The target was a bacterial DNA-binding transcriptional regulator of the PadR family, or possibly one domain of it. Its binding site combined helices near both ends of the chain with adjoining loops and the C-terminal tail.

Target sequence: MREFLRGAVRLHILHHAAEQEIHGAWMTEELARHGYAISPGTLYPTLHRLEAEGLLTSEQRTVDGRVRRVYRATEAGRAALAEDRRALAELARELLPDLD

Starting design, an 80-residue minibinder: SIQDMTIPELEVAVPESRRRALRLRERLRQAVEAFEAVEGGGEPSDRASFALMKAVIEFMIARSRYRRLAARLRELLAQL

Computed backbone of the complex, before any changes:
Amino acid sequence: MREFLRGAVRLHILHHAAEQEIHGAWMTEELARHGYAISPGTLYPTLHRLEAEGLLTSEQRTVDGRVRRVYRATEAGRAALAEDRRALAELARELLPDLD
Amino acid sequence: SIQDMTIPELEVAVPESRRRALRLRERLRQAVEAFEAVEGGGEPSDRASFALMKAVIEFMIARSRYRRLAARLRELLAQL
């Protein structure tokens, strides 16, 4: 379960970062709107790992009067998002026959 | 906890947990269909992607609980 939640967090981060710049506080609120409570101890290491992998890039900005690190998806990040969406659909199909 | 449940309690809980897992599996199937319908001509919507992910998580949790309850009941019955 913990590893699946990491995958879910990764997918959400890449999805939003491909459409707009994001920061951690915004991402926490966005995940909560979809029914996910995520800790800073899970979110921030995920952002850092995705940047280290070259899937996100970041810079510091002033957003609403506060200095925040904002993230965007790279081209590699957008490609990873497409792959993650396909993997999600494949996983879902594999789960359907496996109840008993 | 499941380890503290009696055989009569498990005989109620196992079918209940199975019914819940089956309902969530059907919701997962529907979410897959909705996700794939969007894929057929464009990018999956944010809403479809989140709905699918939520359906996967909910089903996996319910399946895990059902399997643990069923395994515990089988274990206790094997001791009779």

Every structure and outcome here was a computed estimate, plausible but not measured.

The binder met the target with two helices. The first lay against target Arg85, Ala89, Arg93 and Leu96. The second ran from target His15 across a hydrophobic patch around Phe4 and Leu88, and both reached the acidic tail, Asp98 to Asp100. Each trial mutated the current lead, meaning the best design so far, and was compared with it.

In trial 1, the variant with Met60 to Leu and Ile61 to Lys, both in the second helix, was expected to bind on par with the starting design. Met60 had rested on target Phe4 and Leu95, whereas the shorter leucine reached only Leu95. Lys61 just grazed target Met1, against which the isoleucine had packed. Neither mutation was kept.

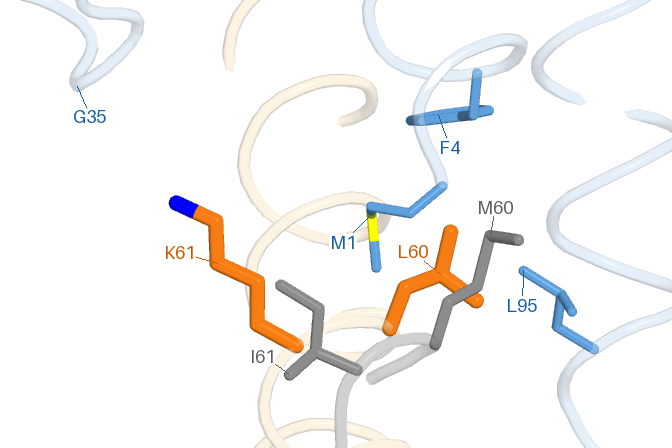
Met60 to Leu and Ile61 to Lys, with old side chains in gray, new ones in orange and target Met1, Phe4, Gly35 and Leu95 in blue. Here and below, any dashes link polar atoms that lie close in one sampled model; the text counts only contacts that most of the models share.

In trial 2, Met60 to Leu alone looked like a worse binder in the prediction and was dropped. The variant could not be placed reliably on the target. Branched leucine may have bridged target Phe4 and Leu95 less well than flexible methionine, but the contacts did not explain why it had been tolerated alongside Lys61.

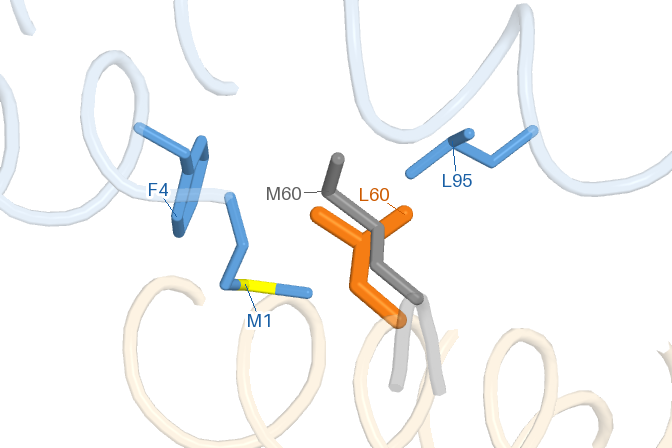
Met60 to Leu, shown with target Met1, Phe4 and Leu95.

On the prediction for trial 3, Val56 to Phe with Arg67 to Asn would weaken binding. In the current lead's second helix, Val56 sat against target Phe4 and Ala92, while Arg67 formed a salt bridge with target Asp98 and a hydrogen bond to the Leu99 backbone. The variant had no dependable binding geometry and was set aside. Crowding by the ring or loss of the positive charge could have been responsible.

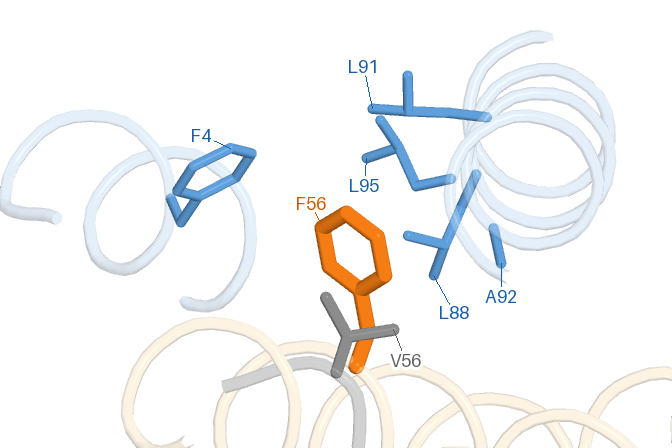
Val56 to Phe among target Phe4, Leu88, Leu91, Ala92 and Leu95.

With Leu28 to Trp in trial 4, modelled engagement with the target faded. Leu28, in the first helix, had made a hydrophobic contact with target Leu96. The indole may have been too bulky there, although the variant's placement was too uncertain to tell. Leucine stayed.

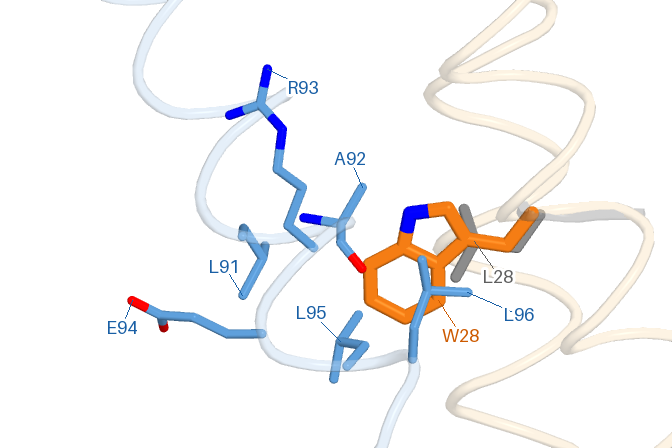
Leu28 to Trp, with the variant laid onto the earlier design's pose, beside target Ala92, Leu95 and Leu96.

Trial 5 assessed Ile57 to Val, and the computed verdict was neutral. This second-helix isoleucine had touched target Phe4 and Tyr36. Valine, one carbon smaller, kept only Phe4, while binder Leu28 picked up target Leu95. These small differences may have offset each other, and the starting design remained the current lead.

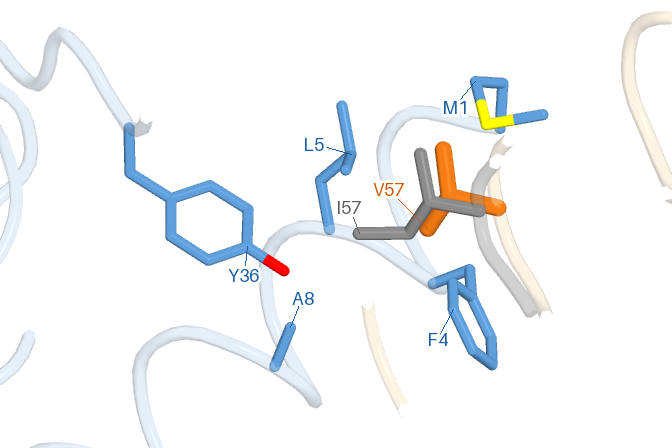
Ile57 to Val near target Phe4, Leu5 and Tyr36.

In trial 6, the variant with Arg25 to Trp and Arg63 to Lys was expected to bind more weakly. Arg25, in the first helix, had lain against target Leu96 and hydrogen-bonded to its backbone. Arg63, in the second, had touched target Leu99 and held Asp98 by both a salt bridge and a backbone hydrogen bond. Lysine preserves the charge but lacks arginine's reach and spread of donors. No trustworthy complex emerged, so neither mutation could be singled out, and both were discarded.

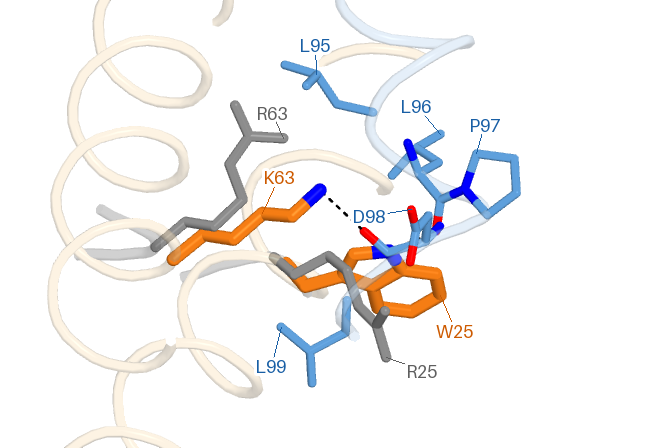
Arg25 to Trp and Arg63 to Lys along target Leu95 to Leu99.

In trial 7, Asp46 to Tyr with Ser49 to Thr looked like a better binder in the model. Asp46, early in the second helix, had touched target His15 while lying close to the like charge of Glu30. Tyrosine removed that charge and packed against target His15 and His34. Thr49, like the serine, only brushed target Arg85 and Leu88, and now Leu11 as well. Elsewhere, binder Leu28 gained target Leu95 and binder Met60 lost target Phe4. Relief of repulsion was a plausible cause, though the mutations were not separated. Both were carried forward.

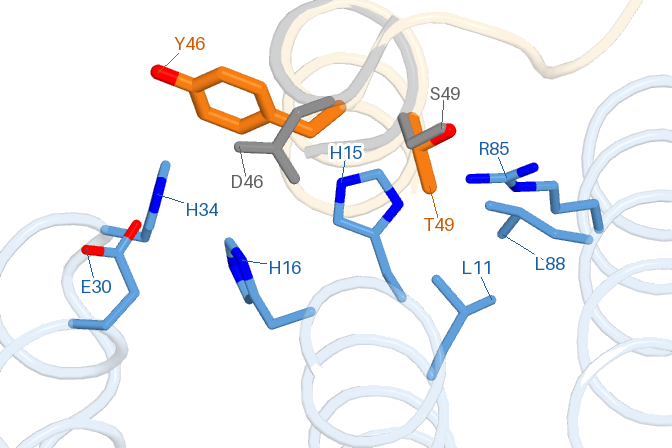
Asp46 to Tyr and Ser49 to Thr with target Leu11, His15, Glu30, His34, Arg85 and Leu88.

On the prediction for trial 8, Met53 to Leu would strengthen binding. The methionine had projected from the second helix onto target Ala8, Leu11 and Leu88. Leucine kept Ala8 and Leu88 and, in this model, exchanged Leu11 for Phe4. A compact, less flexible side chain perhaps fitted this hydrophobic patch at a lower cost in mobility. Leu53 joined the current lead.

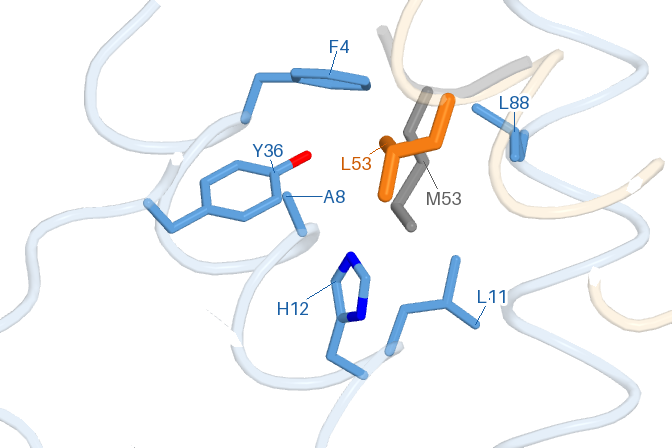
Met53 to Leu among target Phe4, Ala8, Leu11 and Leu88.

With Ile57 to Arg in trial 9, predicted engagement intensified. In the current lead, the isoleucine touched target Phe4, Leu5 and Tyr36. Arginine retained both aromatic partners and added a hydrogen bond to the backbone of target Gly35. Its aliphatic stem apparently supplied the packing while its polar tip reached the loop. The mutation was adopted.

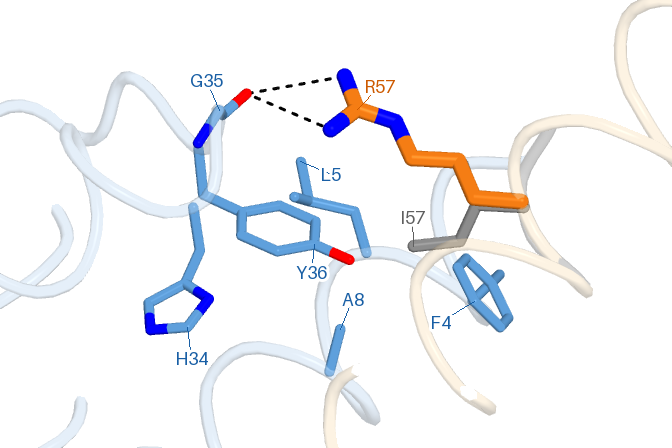
Ile57 to Arg beside target Phe4, Leu5, Gly35 and Tyr36.

Trial 10 assessed Val56 to Met, and the computed verdict was a loss. Methionine kept valine's contacts with target Phe4 and Ala92 and added Leu88, Leu91 and Leu95. Other packing shifted too, with several gains but a lost contact between binder Thr49 and target Leu11. The broader contacts did not account for the outcome, although fitting a long side chain there may have carried some strain. Valine was retained.

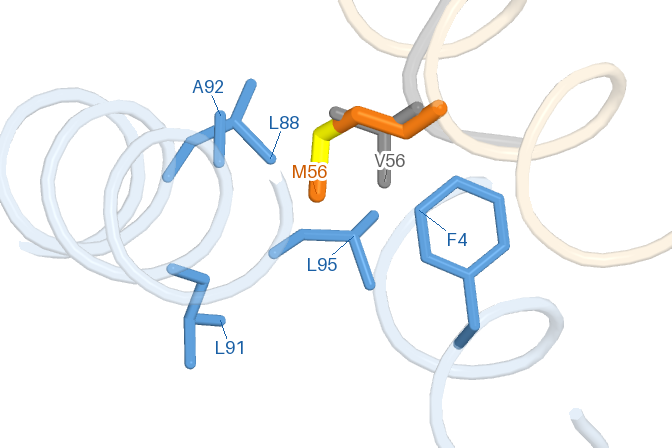
Val56 to Met with target Phe4, Leu88, Leu91, Ala92 and Leu95.

In trial 11, the Phe50 to Asp variant was expected to bind about as well as the current lead. The ring, on the second helix, had covered target Leu11, His12, His15 and His34. Aspartate kept His12 and His34 and hydrogen-bonded to the latter, while binder Tyr46 gained hydrogen bonds to target His12 and His16. Histidines accept both aromatic and polar partners, so the new bonds may have compensated for lost packing. Phe50 stayed.

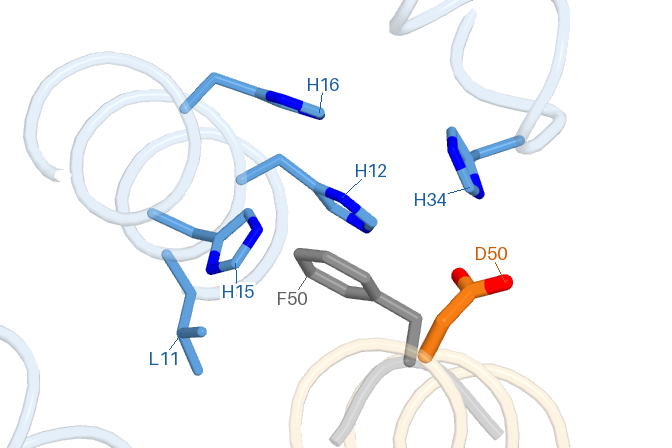
Phe50 to Asp facing target Leu11, His12, His15, His16 and His34.

In trial 12, the Tyr46 to Arg variant looked like a better binder as modelled. Tyrosine by then touched only target His15. Arginine extended along target His15, His16 and Glu19 and formed a salt bridge with Glu19, while binder Thr49 gained a hydrogen bond to target His15. The progression from aspartate through tyrosine to arginine suggested that this edge of the site preferred positive charge. Arg46 was carried forward.

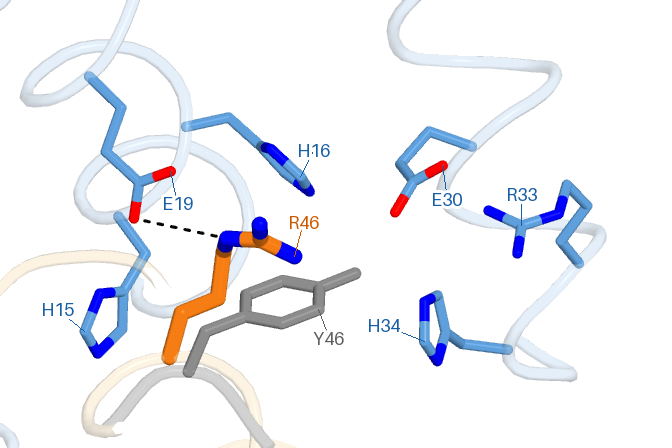
Tyr46 to Arg near target His15, His16, Glu19 and Glu30.

On the prediction for trial 13, Thr49 to Tyr with Tyr66 to Phe would make binding far weaker. Thr49 had hydrogen-bonded to target His15 and Arg85, and the much larger tyrosine packed against Leu11, His15 and Leu88 without either bond. Farther along the second helix, Phe66 still touched target Leu99 but had no hydroxyl to offer Asp100. Binder Arg46 also lost its packing against target His16 and Glu19. The missing hydrogen bonds probably mattered, though each mutation's share was unknown. Both were rejected.

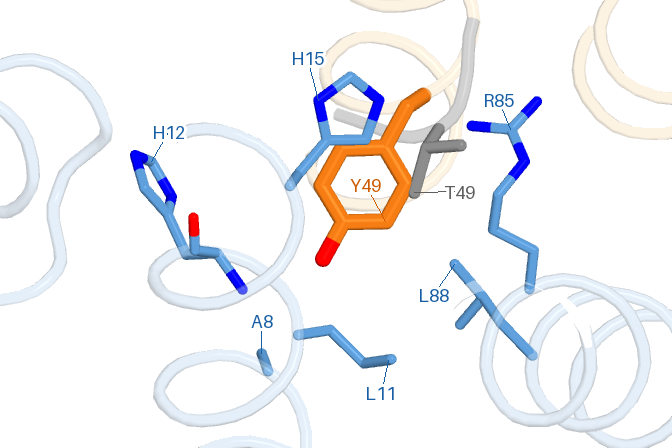
Thr49 to Tyr with target Leu11, His15, Arg85 and Leu88.

With Val56 to Leu in trial 14, computed engagement held steady. Leucine added target Leu91 to valine's partners, Phe4 and Ala92, while binder Arg57 and Phe59 lost target Leu5 and Leu99, respectively. The position seemed to tolerate this modest enlargement without profiting from it, and the current lead was unchanged.

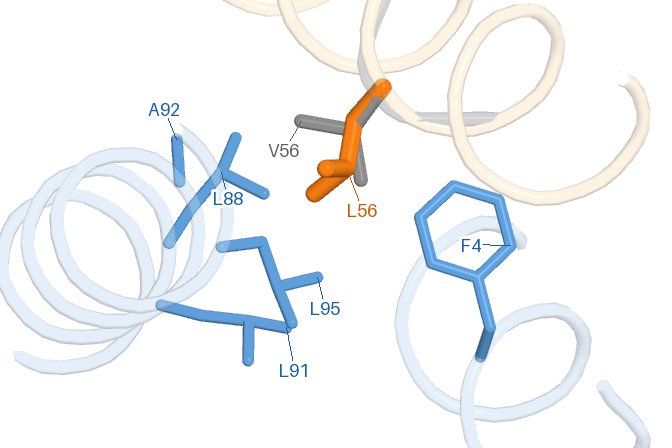
Val56 to Leu beside target Phe4, Leu91 and Ala92.

Trial 15 assessed Leu22 to Ala with Val32 to Leu, both in the first helix, and the computed verdict was a gain. Val32 had scarcely reached target Ala92 and Arg93, whereas leucine settled against both and against Ala89. Ala22 largely gave up target Leu99, which gained a contact with binder Arg25 and lost one with binder Tyr66. Filling the gap at position 32 was a reasonable explanation, but neither mutation was tested alone. Both entered the current lead.

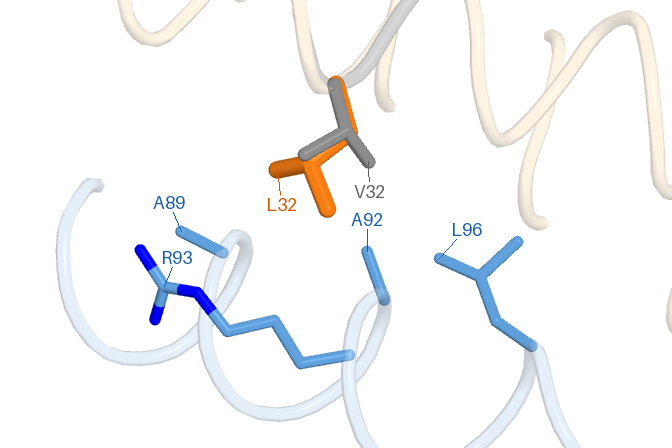
Val32 to Leu facing target Ala89, Ala92, Arg93 and Leu96.

In trial 16, the variant with Ala21 to Ile and Arg63 to Trp was expected to show weaker binding. Ala21, in the first helix, had only skimmed target Leu99, and neither new side chain found a stable partner. Arg63's salt bridge and hydrogen bond to target Asp98 disappeared, as did the salt bridge from binder Arg18 to target Asp100. The hold on the acidic tail appeared to loosen, and the pair was dropped.

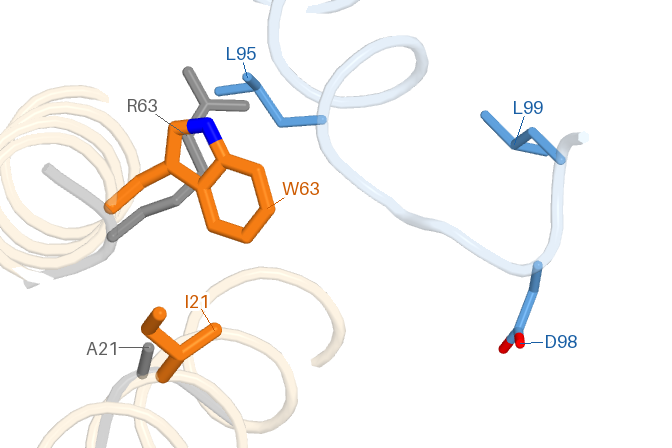
Arg63 to Trp and Ala21 to Ile with target Leu95, Asp98 and Leu99.

In trial 17, the Arg57 to Tyr variant looked like a poorer binder in the prediction. Tyrosine packed against target Met1, Phe4 and Leu5 but gave up Tyr36 and the hydrogen bond to the Gly35 backbone. This supported the inference that arginine's advantage came from its bond to that loop. Arg57 was kept.

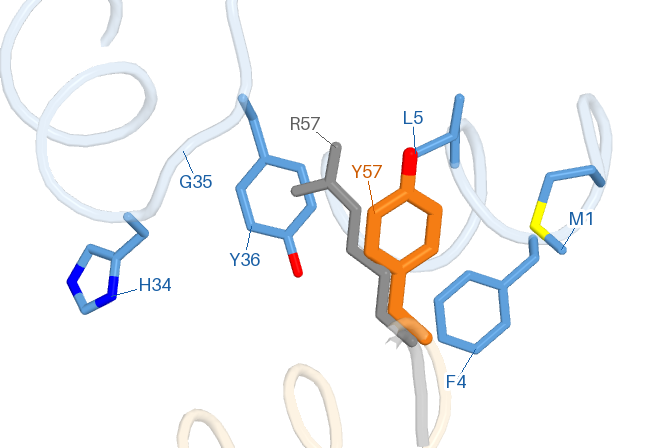
Arg57 to Tyr near target Met1, Phe4, Leu5, Gly35 and Tyr36.

On the prediction for trial 18, Arg67 to Pro would weaken binding. Arg67 had paired with the charge of target Asp98 and hydrogen-bonded to the backbone of Asp98, Leu99 and Asp100. Proline made no lasting contact, and binder Arg18 also lost its hold on the tail. Proline cannot donate hydrogen bonds and may additionally have disturbed the second helix. It was not adopted.

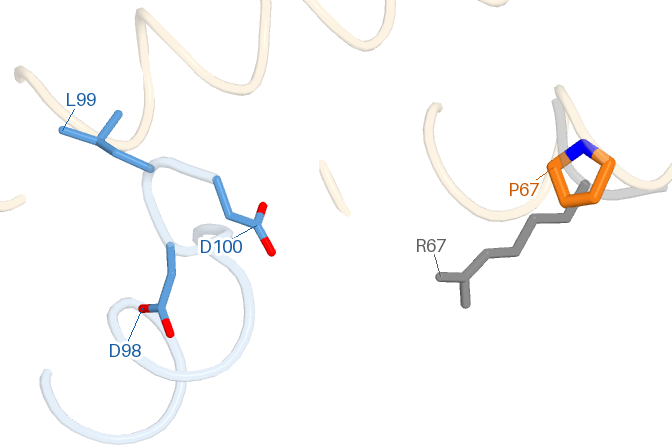
Arg67 to Pro beside target Asp98, Leu99 and Asp100.

The best design overall was that of trial 15, which differed from the start by Leu22 to Ala, Val32 to Leu, Asp46 to Arg, Ser49 to Thr, Met53 to Leu and Ile57 to Arg. It ranked far above the starting design, and its interface was predicted with confidence.

Final sequence: SIQDMTIPELEVAVPESRRRAARLRERLRQALEAFEAVEGGGEPSRRATFALLKAVREFMIARSRYRRLAARLRELLAQL

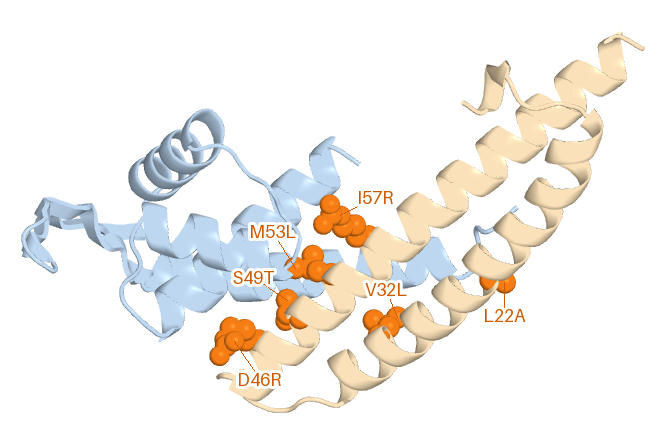
The whole final complex, with the target in pale blue, the binder in pale orange and side chains that differ from the start as orange spheres.

The predictions favored a binder with a compact hydrophobic center and polar anchors around it. At the center, binder Leu53 and Val56 covered target Phe4, Ala8, Leu88 and Ala92, supported by binder Leu28, Leu32 and Met60. At the edges, arginine was preferred at binder position 46, facing target Glu19, and at 57, reaching the target Gly35 backbone. A small hydrogen-bonding threonine suited binder position 49, while 50 accepted phenylalanine or aspartate. The target's acidic tail and the approach to it were held by binder Arg18, Arg25, Arg63 and Arg67, together with Tyr66.

The predictions disfavored tryptophan at binder position 28, methionine at 56, tyrosine at 57, leucine alone at 60 and proline at 67. Paired mutations gave less direct warnings against a negative charge at 46, aromatic rings at 49 or 56, and removal of the arginines or the hydroxyl that held the tail. Extra packing alone did not reliably improve predicted binding, which appeared to depend more on matching side-chain size, charge and hydrogen bonding to each part of the site.